Substitutions in a nanobody against a GNAT family acetyltransferase

The target is an acetyltransferase (GNAT) family protein from Pseudomonadaceae: MTVVYRQAGLADLEVLTGFNAGLQRDQGSPQPLAEAALRQRLADWLSKGDYQAILAERDGRPVGYALYRLEDERIFLRHLYVVPGARRQGLGRAFYRHLQDEVWPAGWPVQLNVLAANSRGQAFWAAMGFETYCLTLRQAR

The starting nanobody, numbered sequentially rather than by an antibody scheme: QVQLVESGGGLVQAEGSLRLSCLVSGDIPSIVLAGWYRQAPGKQREFVARIMNNGRITYADSVRGRFTISKDNSKKTLYLQMGSLQPEDTAVYYCRLVTRNTYWGQGTQVTVSS

Predicted starting complex, target first:
């Protein structure tokens, strides 16, 4: 069961948009964006060149993606998504380790955000060795 | 094997200019960023300038507007054009290259006399 990782770009925008919609749904986003807005945001991120996207493929079929940005000697991981059918096979962990071992500069710290309501995501990242760095607090008016 | 060799340092009077070069040799994997650091006597090495692989350039506040970083991929060379030099710019200047790994040059001395 071999997974291949490759750079993704604007030619992959349809696939990336579908995965982003799945990620948004799975993490329980309180104000989800419509698919057209997700597509436009991804297109903007990729065309400006600040964000890099990696597709994970199995048997030539996309099964997940990562979206990240290199900052001042730090990595911001904005998205990591694996299709439901591949999750219990450890693909999420394998994908993250691929980014660490093959893609990102060695020794750079990695930062990400997880929604407070996303307990599964929080548990996943804690198991990967992440610790809480800060909390974003909101007051409804 | 990757090697970085700096050149172009020397003695210059205040308000003068120098252009540093960093020749990159060897079999180089994908570059994430390239940049310049400097170390004055008795001080820690400090950031000067860098170019990210997407073309974004960042300068330390102390050199912004006076120094210009550039690169020539065909010559595998990174440059630092230093203008309006002051005695406080006196330091050993180091070239840095980041791929999966970080590489440093041996440094070139810049001395600015008043």
């Amino acid at each position: 069961m071999t997974v291949v990782y490759r750079q993704a770009g604007l030619a992959d925008l349809e696939v990336l948009t579908g995965f982003n919609a799945g990620l948004q749904r799975d993490q329980g986003s309180p104000q989800p964006l419509a698919e057209a807005a997700l597509r436009q945001r991804l297109a903007d991120w990729l065309s400006k060149g600040d964000y890099q996207a990696i597709l994970a493929e199995r048997d030539g079929r996309p099964v997940g993606y990562a979206l990240y940005r290199l900052e001042d000697e730090r990595i911001f991981l904005r998205h990591l998504y694996v299709v439901p059918g591949a999750r219990r096979q450890g693909l999420g962990r394998a994908f993250y380790r691929h980014l660490q071992d093959e893609v990102w500069p060695a020794g750079w710290p990695v930062q990400l955000n997880v929604l407070a309501a996303n307990s599964r995501g929080q548990a996943f990242w804690a198991a990967m060795g992440f610790e809480t760095y800060c909390l974003t607090l909101r007051q409804a008016r | 094997q990757v090697q970085l060799v700096e050149s172009g340092g020397g003695l210059v009077q205040a308000e003068g200019s120098l252009r540093l070069s960093c020749l990159v040799s060897g079999d180089i994997p994908s570059i994430v960023l390239a940049g310049w650091y400097r170390q004055a006597p008795g001080k820690q090495r400090e950031f000067v300038a860098r170019i990210m692989n997407n073309g974004r350039i960042t300068y330390a506040d102390s050199v912004r507007g006076r120094f210009t970083i550039s690169k020539d991929n065909s010559k595998k060379t990174l440059y630092l054009q230093m203008g309006s030099l002051q005695p406080e710019d006196t330091a050993v200047y180091y070239c840095r290259l980041v791929t999966r790994n970080t590489y440093w040059g041996q440094g070139t001395q810049v001395t600015v006399s008043s």

Every structure and every change in binding described here is a computational prediction, not an experimental observation.

A quick check on R50->Y + R96->Y in the nanobody: is the prediction a gain, a loss or a wash?

Result: A large predicted loss. In the starting design, R50 in CDR2 forms a salt bridge with target D72, and R96 in CDR3 forms another with target E73. The mutant cannot be placed reliably on the target. Tyrosine has no positive charge to offer this acidic loop, a likely cause, though we cannot apportion the loss. The starting design remains the current lead.

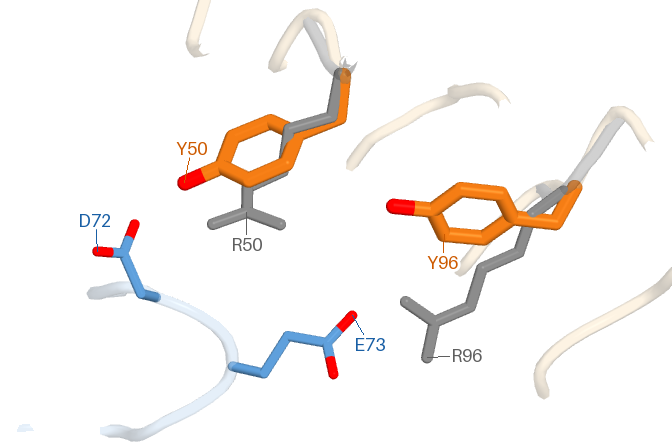
R50->Y + R96->Y overlaid on the earlier pose near target D72 and E73, with old side chains gray, new ones orange and target residues blue. Dashes in these pictures mark polar contacts in a single prediction; a bond that most other predictions lack is treated as absent in the text.

Where should N54->Y + R100->K rank against the current lead?

Result: About level in predicted binding. In CDR2, N54 hydrogen bonds to target D50; tyrosine rests against D50 instead and bonds to the backbone of target L70. In CDR3, R100 hydrogen bonds to the target backbone at D101 and W104, lies along D101 and E102, and pairs backbone to backbone with A106. Lysine keeps the D101 bond, the E102 packing and the A106 pairing, so a long, positive side chain seems to preserve much of the role. Neither substitution is kept.

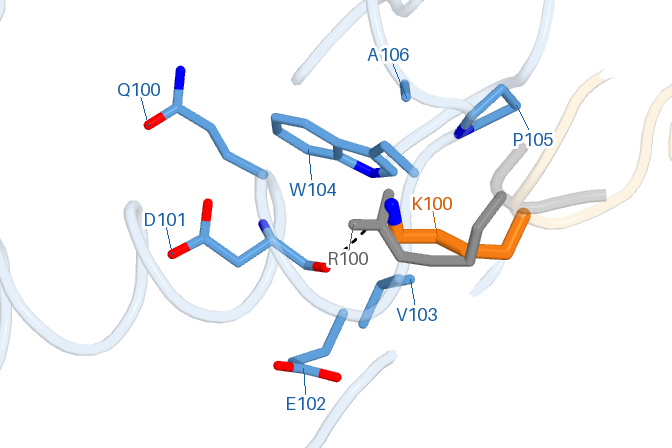
R100->K beside target residues Q100 through A106.

Is binding predicted to be lost with R50->Y + R100->T?

Result: Yes, it declines steeply, and no dependable pose emerges. Tyrosine again removes the charge facing target D72, while threonine is probably too short to reach the target backbone at D101 and W104. Either could be responsible.

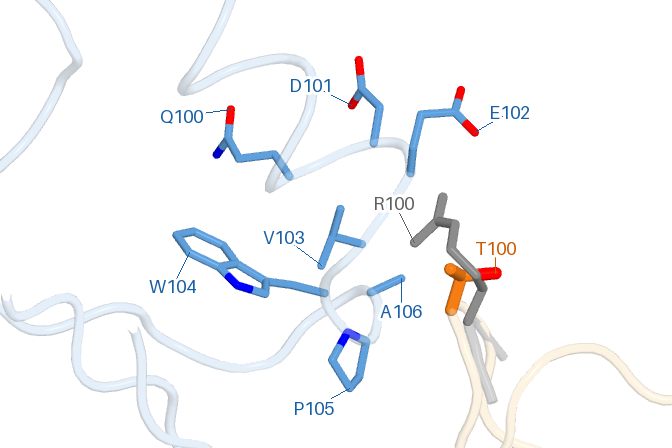
R100->T with the target stretch from Q100 to A106.

Does predicted binding rise after T58->H + V98->I?

Result: No, it falls sharply. T58 in CDR2 only grazes target D72, while V98 in CDR3 sits against target P105. Both replacements are larger, and the mutant's placement becomes uncertain. Crowding at the snug valine-proline contact is plausible, but histidine may also contribute.

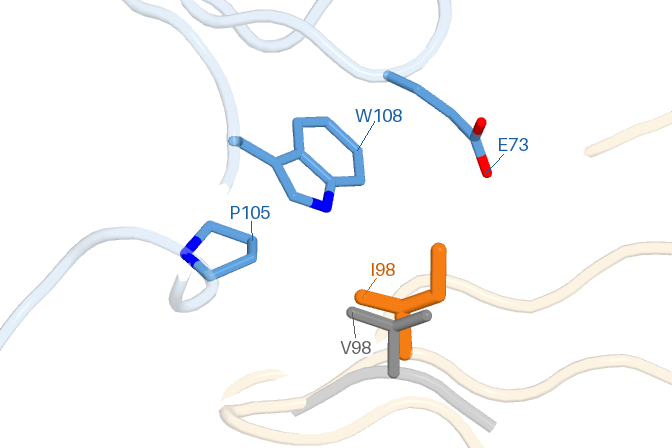
V98->I near target E73, P105 and W108.

Should we expect tighter or looser binding after I28->V + M52->E?

Result: Much tighter, by prediction. Position 28 in CDR1 has no lasting contact with the target before or after. In CDR2, glutamate 52 leans on target L70 as methionine did, presumably through its carbon stem. The differences lie elsewhere: nanobody N53 gains a hydrogen bond to target Q52, and N54 settles against that same glutamine. Meanwhile, nanobody L33 loses its packing with target W108, R50 loses its salt bridge to target D72, and R56 comes near the like-charged target R69.

A reseating of CDR2 may outweigh these costs, though neither substitution can be credited alone. Both are carried forward in the new current lead.

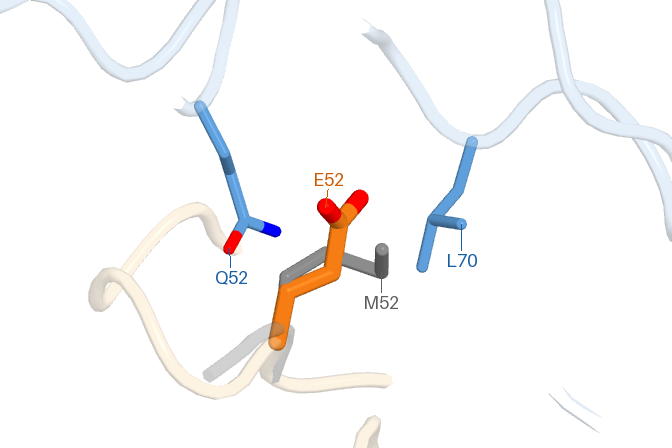
M52->E near target Q52 and L70, with the earlier nanobody overlaid on the mutant's pose.

Would you predict a gain, a loss or a wash for N53->Q + R100->S?

Result: A large predicted loss, with no trustworthy complex. Glutamine keeps the amide of N53 but extends it, which may spoil the hydrogen bond to target Q52. R100 now bonds to the target backbone at Q100, D101 and W104, where a helix gives way to a loop. Exposed carbonyls at such a helix end suit arginine's positive, hydrogen-donating tip, and serine is unlikely to reach them.

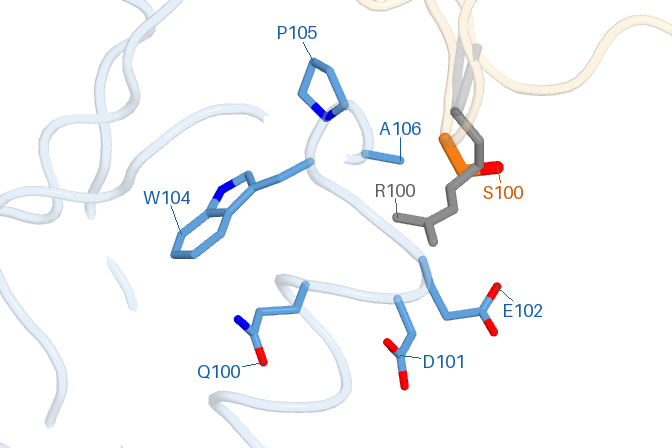
R100->S among target Q100, D101, E102, W104, P105 and A106.

How should N54->F + T99->I rank against the current lead?

Result: Far below it in the prediction. N54 now hydrogen bonds to the backbone of target G49 and rests on target Q52, while T99 in CDR3 just brushes target P105. The mutant finds no convincing pose. Phenylalanine cannot make that side-chain bond, but tyrosine was tolerated here when CDR2 sat differently, so aromatic bulk is not always harmful. Isoleucine may share the blame.

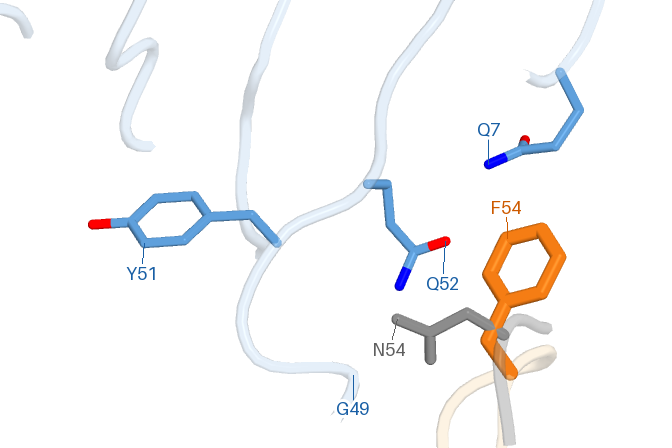
N54->F near target Q7, G49, Y51 and Q52.

Do we expect binding to be lost with N53->S + T99->I?

Result: Yes, predicted binding drops heavily, and the pose is again unresolved. Serine can hydrogen bond but may fall short of target Q52, which N53 reaches. Since T99->I appears in both this mutant and the previous one, it could also explain both losses, despite threonine's faint contact with target P105.

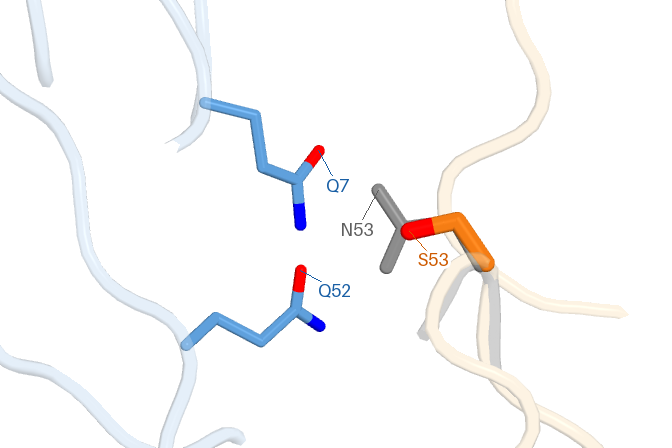
N53->S near target Q7 and Q52.

Decide whether predicted binding rises after E52->T + N54->D.

Result: No, it falls a long way, leaving no reliable placement. Threonine shortens the side chain lying on target L70. Aspartate has asparagine's shape but lacks its hydrogen-bond donor, which probably matters opposite the backbone of target G49. It also brings negative charge toward the neighborhood of target D50. The two effects cannot be separated.

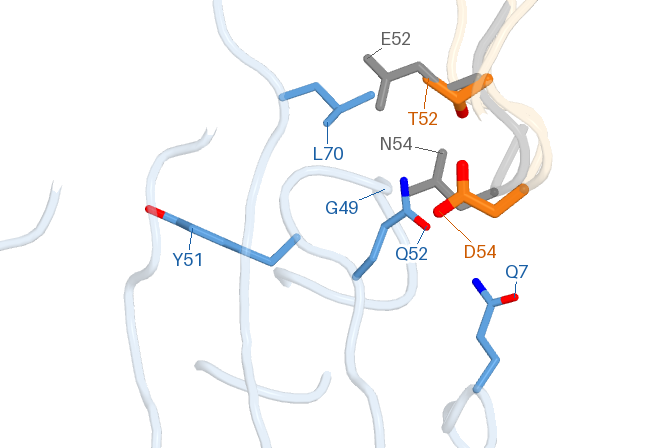
E52->T + N54->D overlaid on the earlier pose, with target Q7, G49, Y51, Q52 and L70.

Is the modelled binding tighter or looser after P29->S + T102->D?

Result: Tighter in the model. Neither nanobody position, 29 in CDR1 or 102 in CDR3, holds a contact with the target before or after. Elsewhere, R50 gains a hydrogen bond to the backbone of target D72. Releasing proline's constraint might let the loops settle differently, but that is conjecture, as the effect appears indirect. Both substitutions join the current lead.

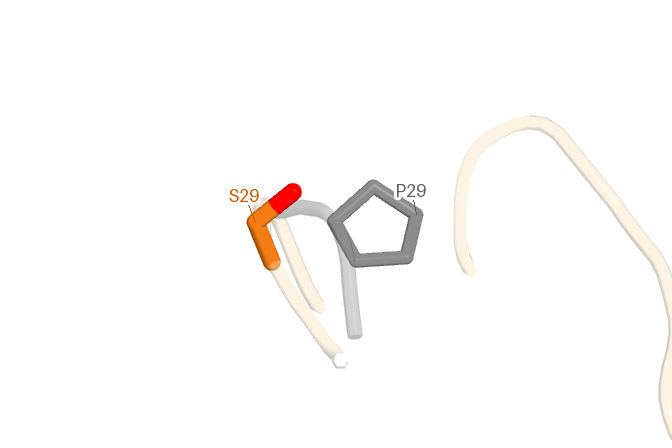
P29->S, with no target residue near enough to be drawn.

A quick check on N53->Q + R100->M: predicted gain, loss or wash?

Result: A large predicted loss, without a credible pose. Methionine is long enough to imitate the packing of R100 along target D101 and E102, but has neither its charge nor its hydrogen-bond donors. That suggests length alone is insufficient. However, N53->Q again alters the partner of target Q52, so methionine is not tested by itself.

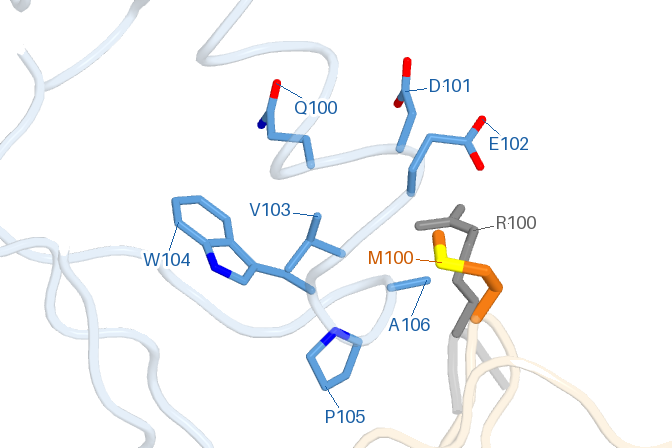
R100->M alongside target Q100 through A106.

Where does V32->A + A34->M stand relative to the current lead?

Result: Far below it in predicted binding. V32 in CDR1 touches both target L70 and P105, whereas alanine retains only P105. Position 34 stays clear of the target as either residue, and nanobody R50 loses its bond to the target D72 backbone. Trimming valine probably leaves a gap in this hydrophobic patch, though methionine may also disturb the loops from behind.

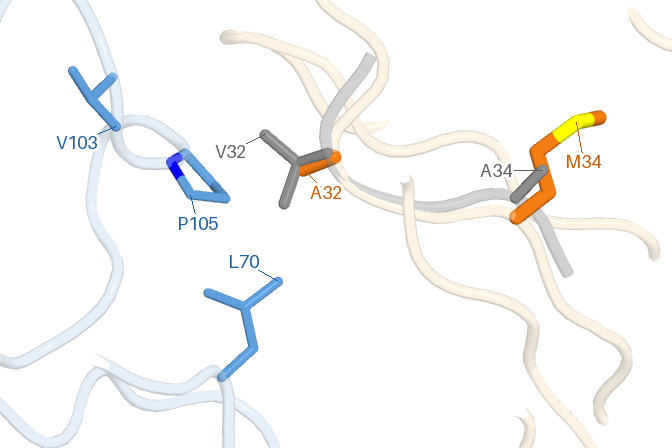
V32->A + A34->M with target L70, V103 and P105.

Does the model have binding lost with N54->G + R96->K?

Result: Yes, predicted binding declines greatly, and the mutant has no well-defined position on the target. Glycine removes the side chain that engages target G49 and Q52. Lysine keeps the positive charge facing target E73, but has less reach and lacks arginine's forked tip. It may be an imperfect substitute, or glycine may account for the whole loss.

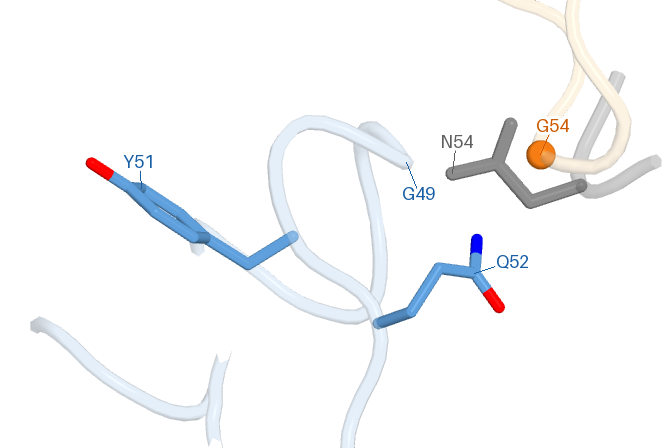
N54->G beside target G49, Y51 and Q52.

Would predicted binding rise after N54->D + R96->Y?

Result: No, it falls markedly, with no pose to rely on. Aspartate gives up the donor directed at target G49, and tyrosine gives up the salt bridge to target E73. Each has appeared in an earlier losing pair, which casts suspicion on both without isolating either.

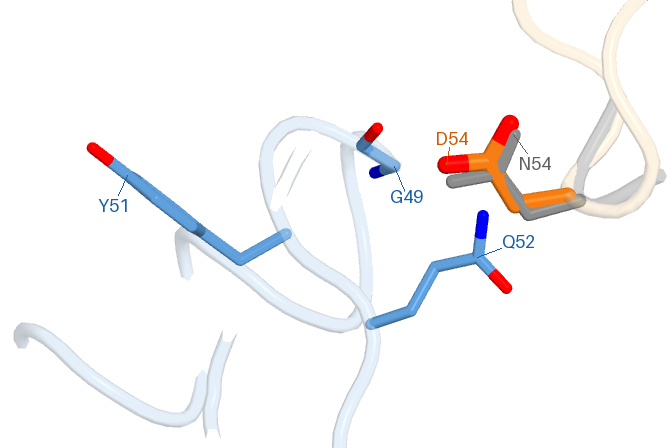
N54->D overlaid on the earlier pose near target G49, Y51 and Q52.

Tighter or looser predicted binding after L33->R + N53->V?

Result: Much looser, by prediction. In the current lead's model, L33 in CDR1 is back against target W108. Arginine instead hydrogen bonds to the target backbone at L70, E71 and D72. Nanobody R50 trades its backbone bond for a salt bridge with target D72, and R56 gains a salt bridge with target D50. But valine 53 scarcely meets target Q52, and nanobody E52 comes away from target L70.

New polar contacts do not guarantee improvement. Here they apparently fail to repay the lost packing and the lost bond to target Q52.

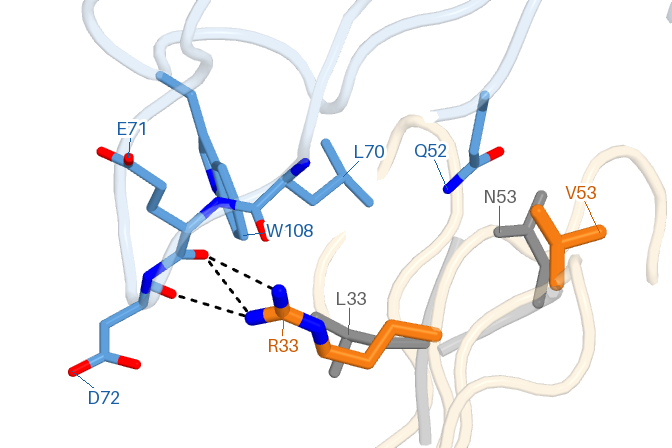
L33->R + N53->V with target Q52, L70, E71, D72 and W108.

What is the forecast for N54->G + G55->D: gain, loss or wash?

Result: A large predicted loss. Glycine 54 only skims target G49 and Q52, where asparagine bonded and packed. Position 55 in CDR2 has no persistent target contact either way. Nanobody N53 now bonds to target Q52 through backbone, replacing the earlier side-chain bond. The loop's grip seems to loosen, whether from the missing amide or from a change in the shape of its turn.

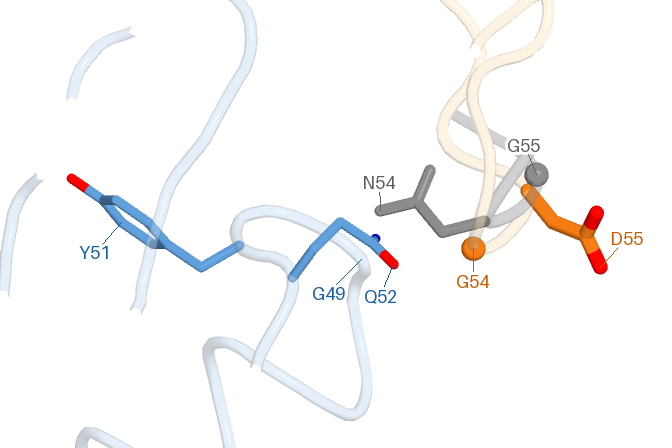
N54->G + G55->D near target G49, Y51 and Q52.

How should A34->L + G55->N rank against the current lead?

Result: Above it in predicted binding. Neither position makes a sustained contact with the target before or after, so the contacts do not explain the gain. Leucine might improve packing beneath CDR1, and asparagine suits many turns that glycine occupies. Methionine 34 and aspartate 55 each belonged to a losing pair, so we cannot conclude that any larger residue would do. Both substitutions enter the current lead.

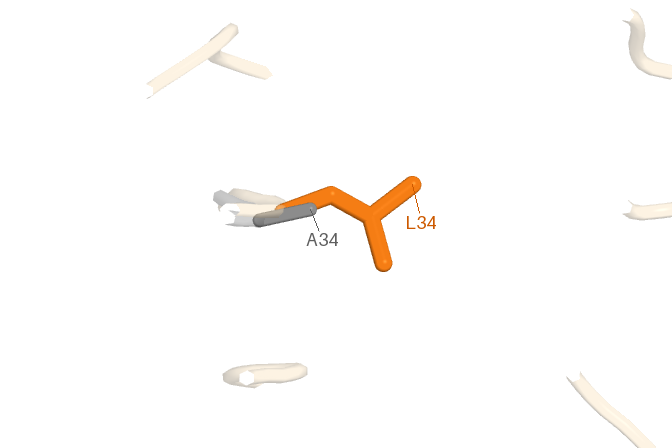
A34->L, with no target residue close enough to appear.

Is binding expected to be lost with R50->Y + R56->N?

Result: Yes, it declines strongly in the prediction. These CDR2 arginines hydrogen bond to the target backbone, R50 at D72 and R56 at L70. Tyrosine 50 makes only glancing contact with target L70, and asparagine 56 rests on target G49 instead. Losing long, positive donors beside this acidic loop is a likely explanation, and the current lead stays unchanged.

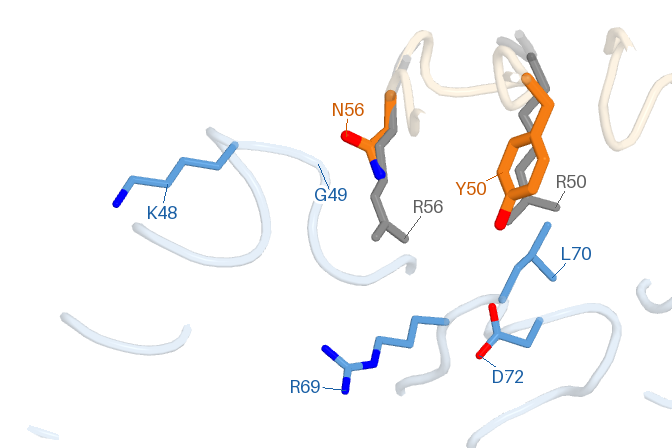
R50->Y + R56->N with target K48, G49, R69, L70 and D72.

The best design overall carries I28->V + P29->S + A34->L + M52->E + G55->N + T102->D. It is predicted to bind far better than the starting nanobody, with a confidently modelled interface.

Its sequence is: QVQLVESGGGLVQAEGSLRLSCLVSGDVSSIVLLGWYRQAPGKQREFVARIENNNRITYADSVRGRFTISKDNSKKTLYLQMGSLQPEDTAVYYCRLVTRNDYWGQGTQVTVSS

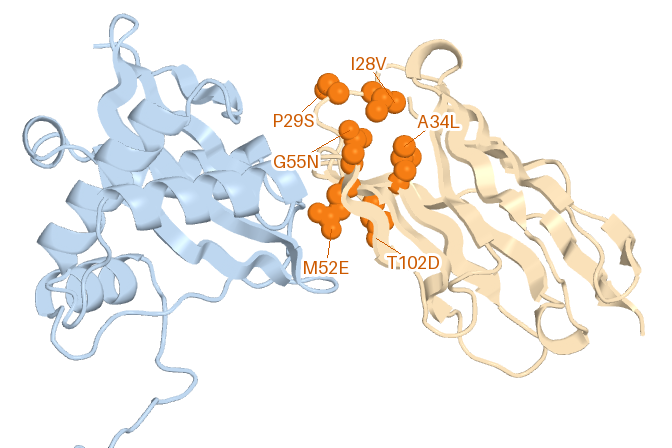
The final complex, with the target pale blue, the nanobody pale orange and side chains that differ from the start as orange spheres.

What does this target want from a binder? Because the substitutions came in pairs, individual preferences remain inferences. The predictions favor long, positive hydrogen-bond donors at nanobody R50 and R56 for the target backbone at D72 and L70, and at R96 for the charge of target E73. They favor another at nanobody position 100 for the helix end spanning target Q100 to W104, with backbone pairing to target A106. Arginine serves there, and lysine was tolerated in one pair.

They also favor compact hydrophobic side chains, with nanobody V32 against target L70 and P105 and V98 against P105, while the stem of nanobody E52 covers target L70. Short amides at nanobody N53 and N54 suit target Q52 and the G49 backbone. The supporting residues V28, S29, L34, N55 and D102 of the nanobody all arrive in improving pairs without steady target contacts of their own.

The predictions argue against neutral replacements for the interface arginines, shrinking V32 or E52, replacing either amide in the final CDR2 arrangement, and, more tentatively, enlarging V98 or T99. They give no reason to trade the established packing and hydrogen bonds for extra salt bridges.